Substitutions in a minibinder against the THUMP domain of tRNA sulfurtransferase

The target was the THUMP domain of tRNA sulfurtransferase from Aliivibrio salmonicida.

Target sequence: NQVLTAVTHTPGIHHTLEVKQTAFADMHDIYEQCLEMNREIIEGKTFCVRVKRRGTHPFTSIELERYVGGGLNQAVESAKVKLKNPDVTVKFEVENEKLNLVIAR

Starting binder sequence: SEPSFATMAAVVGGKNVIIGAPDPDDLSGEAYEEWVEDLKKEFTPEQVKEILDQYREDLEEAAEEN

All structures and effects on binding described here came from computational prediction, and none was measured.

Our model suggested that the first substitution, F5Y, enhanced recognition of the target. In the binder's first strand, both residues lay against target S61 and I62, with a backbone hydrogen bond to target V51. Tyrosine lost the packing against target E65 and its hydroxyl found no partner on the target, so the contacts did not explain the gain. This candidate became the parent.

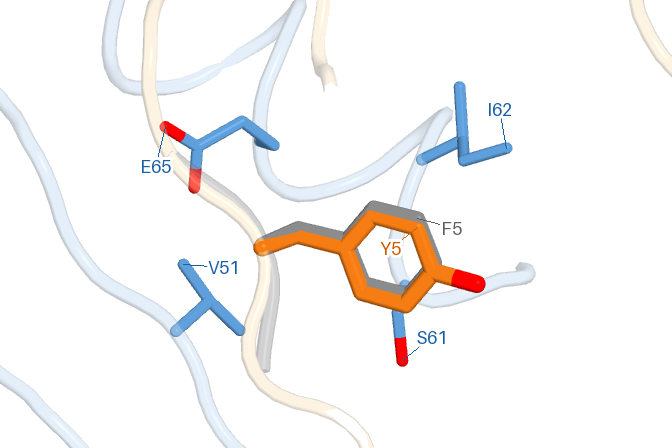
F5Y beside target V51, S61, I62 and E65, with the old side chain gray, the new one orange and target residues blue. Only one of the repeated predictions is pictured each time, with dashes for its possible hydrogen bonds; the discussion ignores those that don't recur across predictions.

Predicted affinity fell after E42S. The glutamate, in the binder's first helix, had formed a salt bridge with target R66. Serine, short and uncharged, made no lasting contact, which probably accounted for the drop. The parent kept E42.

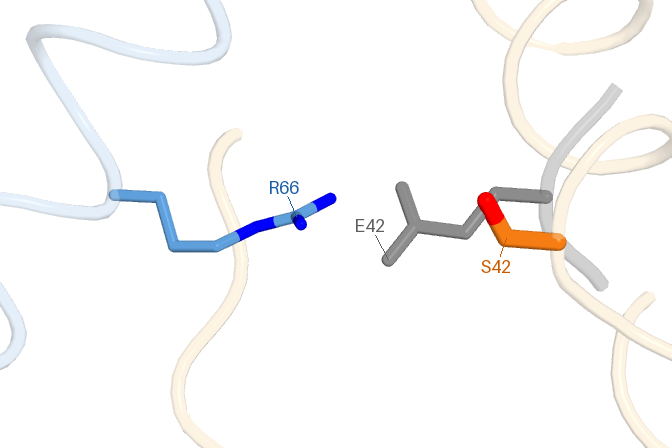
E42S with target R66.

D23M was expected to weaken binding greatly. The aspartate, in a binder loop, had rested against target R50 and formed a salt bridge with it. With methionine the binder could not be placed reliably, suggesting that a hydrophobic side chain was no replacement for that charge pair. The candidate was dropped.

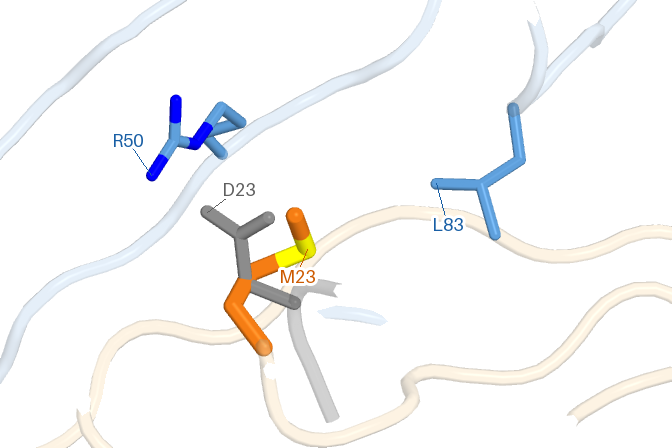
D23M with target R50 and L83.

With Y5N, modelled binding went down sharply. The parent's tyrosine had covered S61 and I62 on the target helix while its backbone paired with target V51. Small, polar asparagine probably could not supply that packing, and no dependable binding arrangement emerged. Y5 stayed.

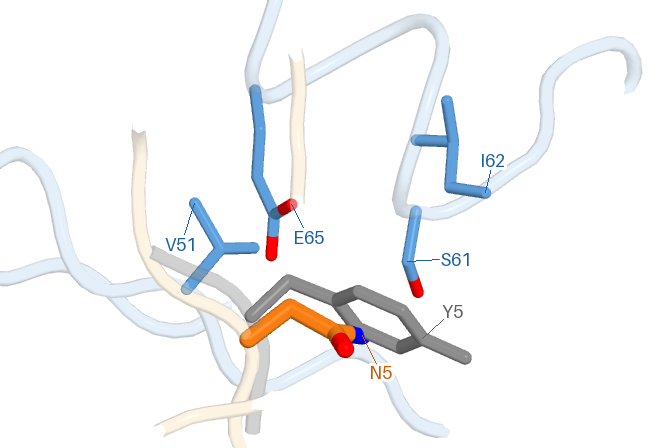
Y5N near target V51, S61, I62 and E65.

The model indicated that D58Q, in the binder's second helix, improved recognition. Aspartate had packed against target L83, whereas glutamine only grazed target L83 and K84. Removing a charge beside a leucine may have helped, though the contacts offered no clear reason. This candidate became the parent, carrying F5Y and D58Q.

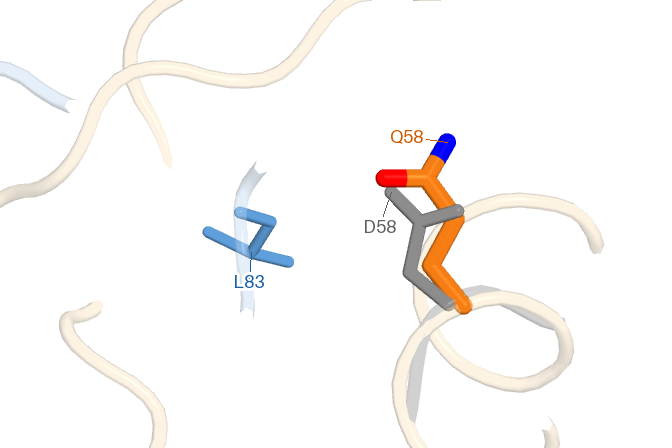
D58Q beside target L83.

After the reversion Y5F, computed affinity was about the same. In this background both rings packed against target S61, I62 and E65, and the backbone bond to target V51 held. The aromatic ring therefore seemed to matter more than the hydroxyl, whose earlier advantage did not show here. The parent retained tyrosine.

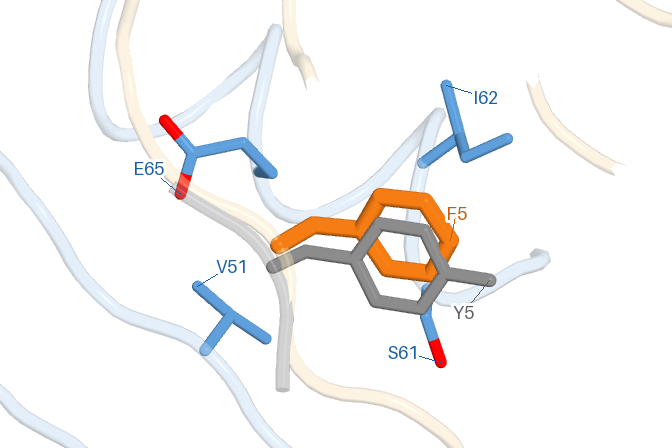
Y5F with target V51, S61, I62 and E65.

T7V, in the binder's first strand, was expected to weaken binding substantially. Threonine had nestled against target C48, G69 and V81, with its hydroxyl hydrogen-bonded to target E65 and the backbone of target V49. Valine is similar in size and kept the backbone pairing with V49, but lost the hydroxyl's bonds, a backbone bond to E65 and the packing on G69 and V81. New backbone bonds from binder A6 and A21 to target E65 apparently did not compensate, and T7 stayed.

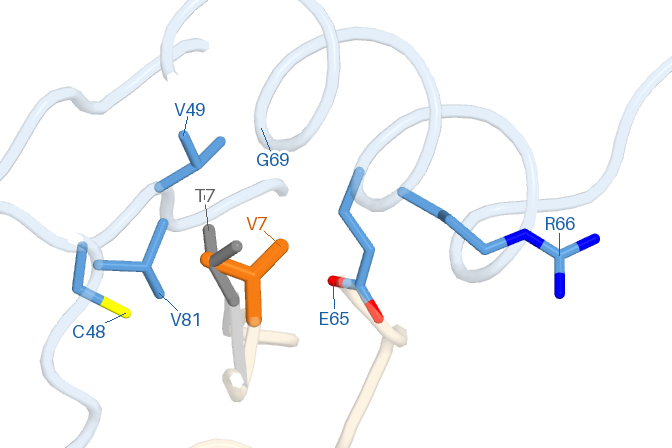
T7V among target C48, V49, E65, G69 and V81.

With D25Q, predicted binding dropped steeply. From the binder loop, aspartate had made salt bridges to both R50 and K84 of the target. Glutamine touched and hydrogen-bonded to R50 only, and elsewhere binder S4 and D38 lost their packing against target K52 and I62, respectively. A negative charge seemed necessary between R50 and K84, and the parent kept it.

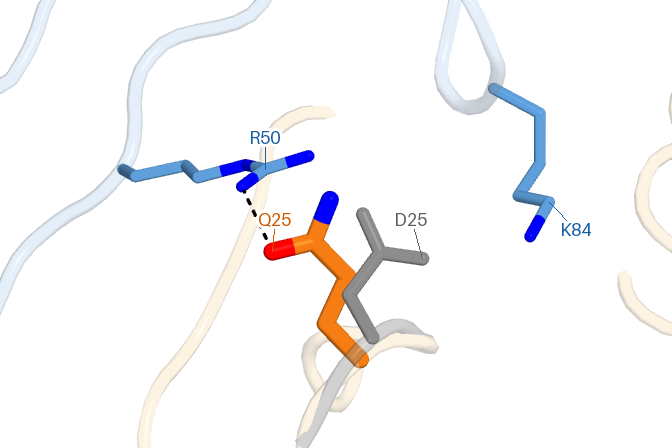
D25Q with target R50 and K84.

Our model suggested that Y55D severely hindered recognition. The tyrosine, in the binder's second helix, had leaned on target L83, and with aspartate the binder's position became uncertain. A short, charged side chain was probably a poor cover for the leucine. The substitution was discarded.

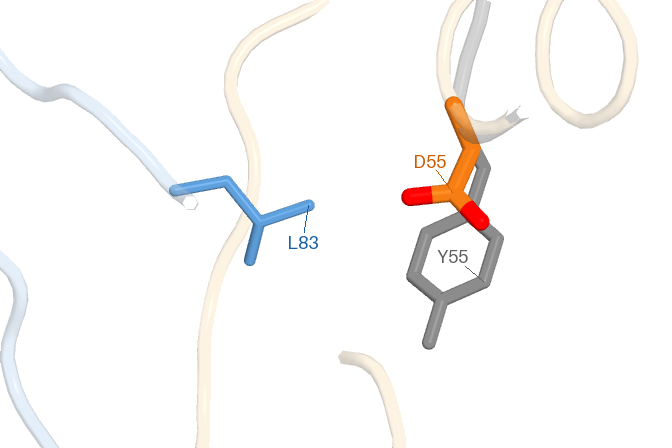
Y55D beside target L83, with the candidate laid onto the parent's pose.

After A9E, predicted affinity was essentially unchanged. Alanine and glutamate at this site in the binder's first strand both touched target V81, so there appeared to be room for a longer, charged side chain but no new partner for it. The parent kept A9.

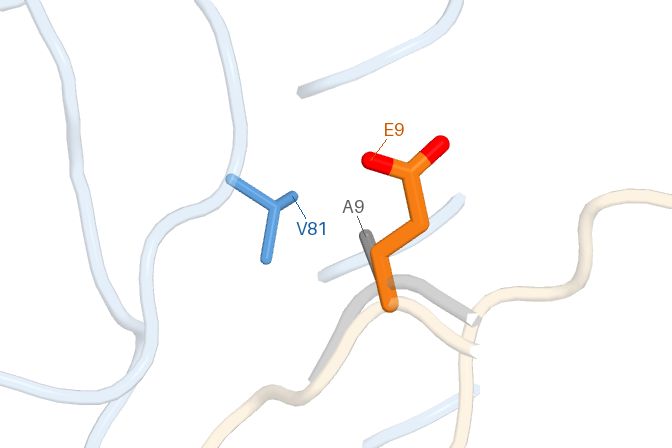
A9E next to target V81.

E65R, in the binder's second helix, was expected to weaken binding. In the parent, binder E65 had formed a salt bridge with target K82. Arginine made no consistent contact, as might be expected when a positive charge replaces the partner of a lysine. The candidate was set aside.

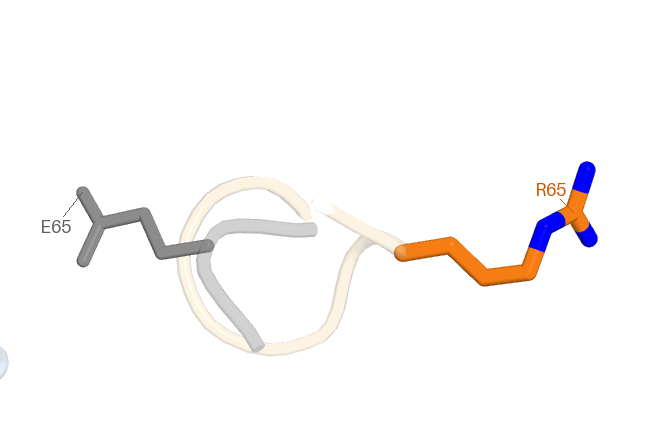
Binder substitution E65R, with the parent laid onto the new pose and no target residue near enough to draw.

With T7L, computed affinity was greatly reduced, and the binder had no reliable placement. Leucine could not reproduce the threonine hydroxyl's bonds to target V49 and E65, and its bulk may also have fitted poorly against target G69. The parent kept threonine.

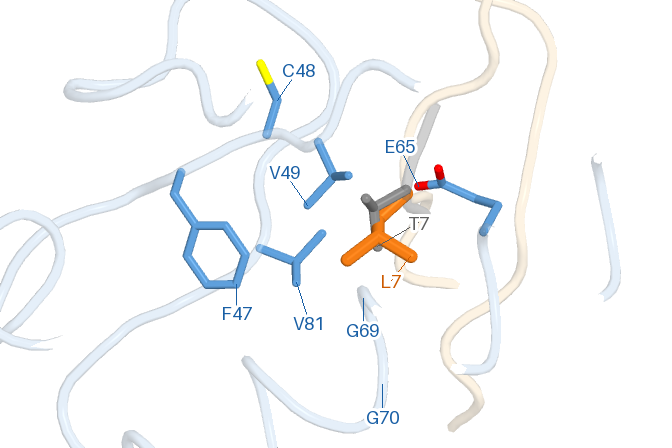
T7L among target C48, V49, E65, G69 and V81.

The model indicated that A6S impaired recognition. The alanine, in the binder's first strand, had packed against target R50, and serine kept that contact while adding a hydrogen bond to it. The contacts did not explain the loss, although the new bond may not have repaid the cost of taking a hydroxyl out of water. A6 was retained.

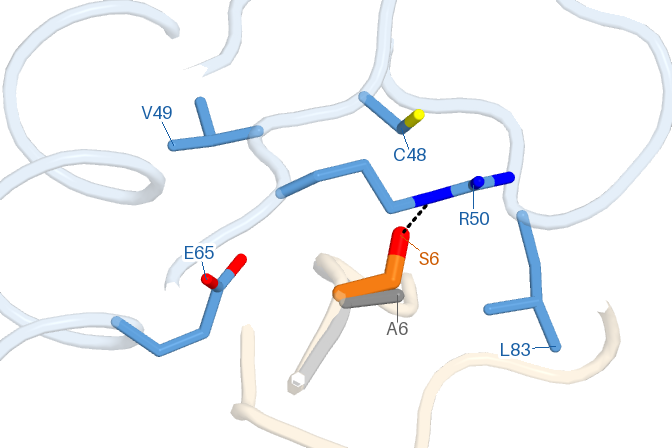
A6S among target C48, V49, R50, E65 and L83.

After Y5D, modelled affinity was much lower. Tyrosine had paired with the backbone of target V51 and lain across target S61, I62 and E65, whereas aspartate gave no trustworthy complex. As with asparagine, loss of the ring was the likely cause, perhaps compounded by a negative charge near target E65. The parent was unchanged.

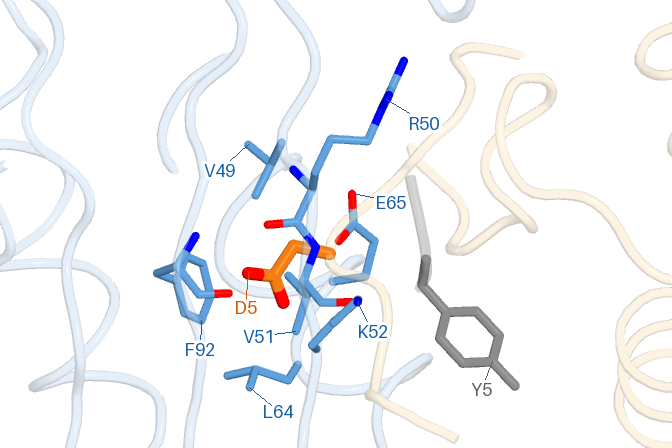
Y5D laid onto the parent's pose, near target V49, R50, V51, K52 and E65.

T7I was expected to weaken binding severely. Isoleucine still touched target C48, V49, E65, G69 and V81, but it made none of threonine's hydrogen bonds, not even the backbone pairing with V49. Elsewhere, binder A6 gained a backbone bond to target E65 and binder L59 reached target L83, while binder D38 left target I62. Filling the site was apparently no substitute for the hydroxyl, and T7 stayed.

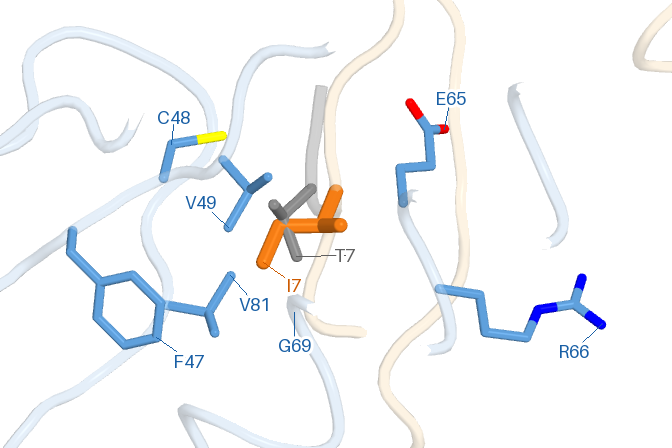
T7I among target C48, V49, E65, G69 and V81.

With G20P, predicted binding went up sharply. Glycine, in the binder's second strand, had only brushed I62, E65 and R66 on the target helix, and proline packed against all three. Its ring probably filled a gap and may also have stiffened the backbone. New salt bridges joined binder D26 to target K52 and binder D38 to target R66, while binder E42 lost its bridge to R66 and binder I18 its contact with target G70. This candidate became the parent.

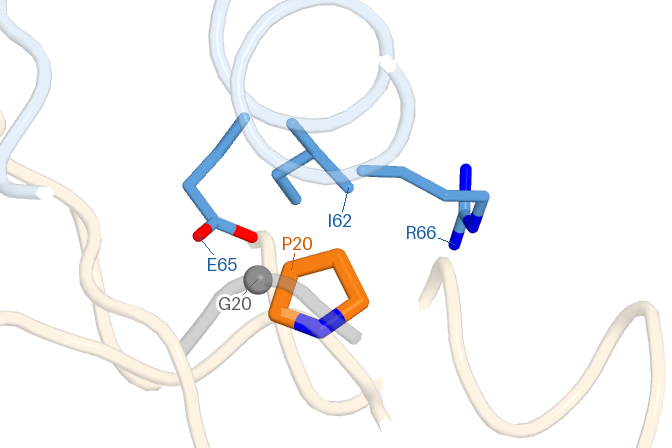
G20P with target I62, E65 and R66.

Our model suggested that T7A strongly hindered recognition. Alanine kept the bonds from its backbone to target V49 and E65, but lost both hydroxyl bonds and the packing against target C48, G69 and V81. Binder E42 regained its salt bridge with target R66 and binder E65 hydrogen-bonded to target N85, evidently without making up the loss. The missing hydroxyl, shared with valine, leucine and isoleucine, was the likeliest cause. The candidate was dropped.

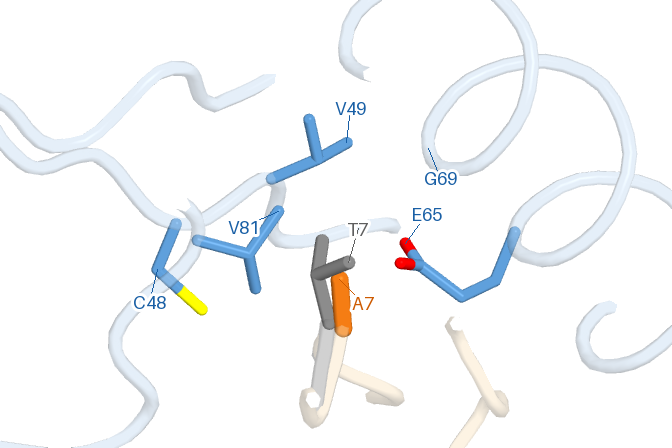
T7A among target C48, V49, E65, G69 and V81.

The best design carried F5Y, G20P and D58Q. It was predicted to bind far better than the starting binder, and its interface was modelled with confidence.

Final binder sequence: SEPSYATMAAVVGGKNVIIPAPDPDDLSGEAYEEWVEDLKKEFTPEQVKEILDQYREQLEEAAEEN

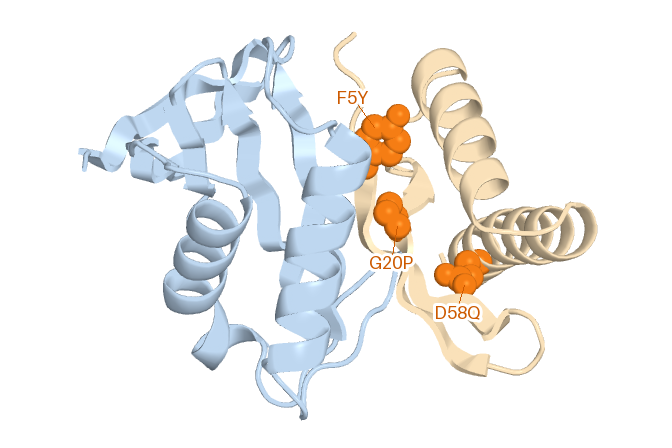
The final complex, with the target pale blue, the binder pale orange and the side chains of Y5, P20 and Q58 as orange spheres.

The predictions favored a binder strand that paired with the backbone of target V49 and V51. On that strand they favored an aromatic ring at position 5, over target S61 and I62, and threonine at position 7, with its hydroxyl bonded to target V49 and E65. Proline at binder position 20, against the target helix, gave the largest predicted gain. Acidic side chains suited the target's basic residues, above all binder D23 and D25 at target R50 and K84, along with binder E65 and E42 in the parents where they were tested. Beside target L83, the preference was for tyrosine at binder position 55 and glutamine at 58 over aspartate at either.

Binder position 9 tolerated glutamate, but the predictions argued against small polar residues at position 5, serine at 6, purely hydrophobic side chains at 7, and removing or reversing the negative charges that faced the target's arginines and lysines.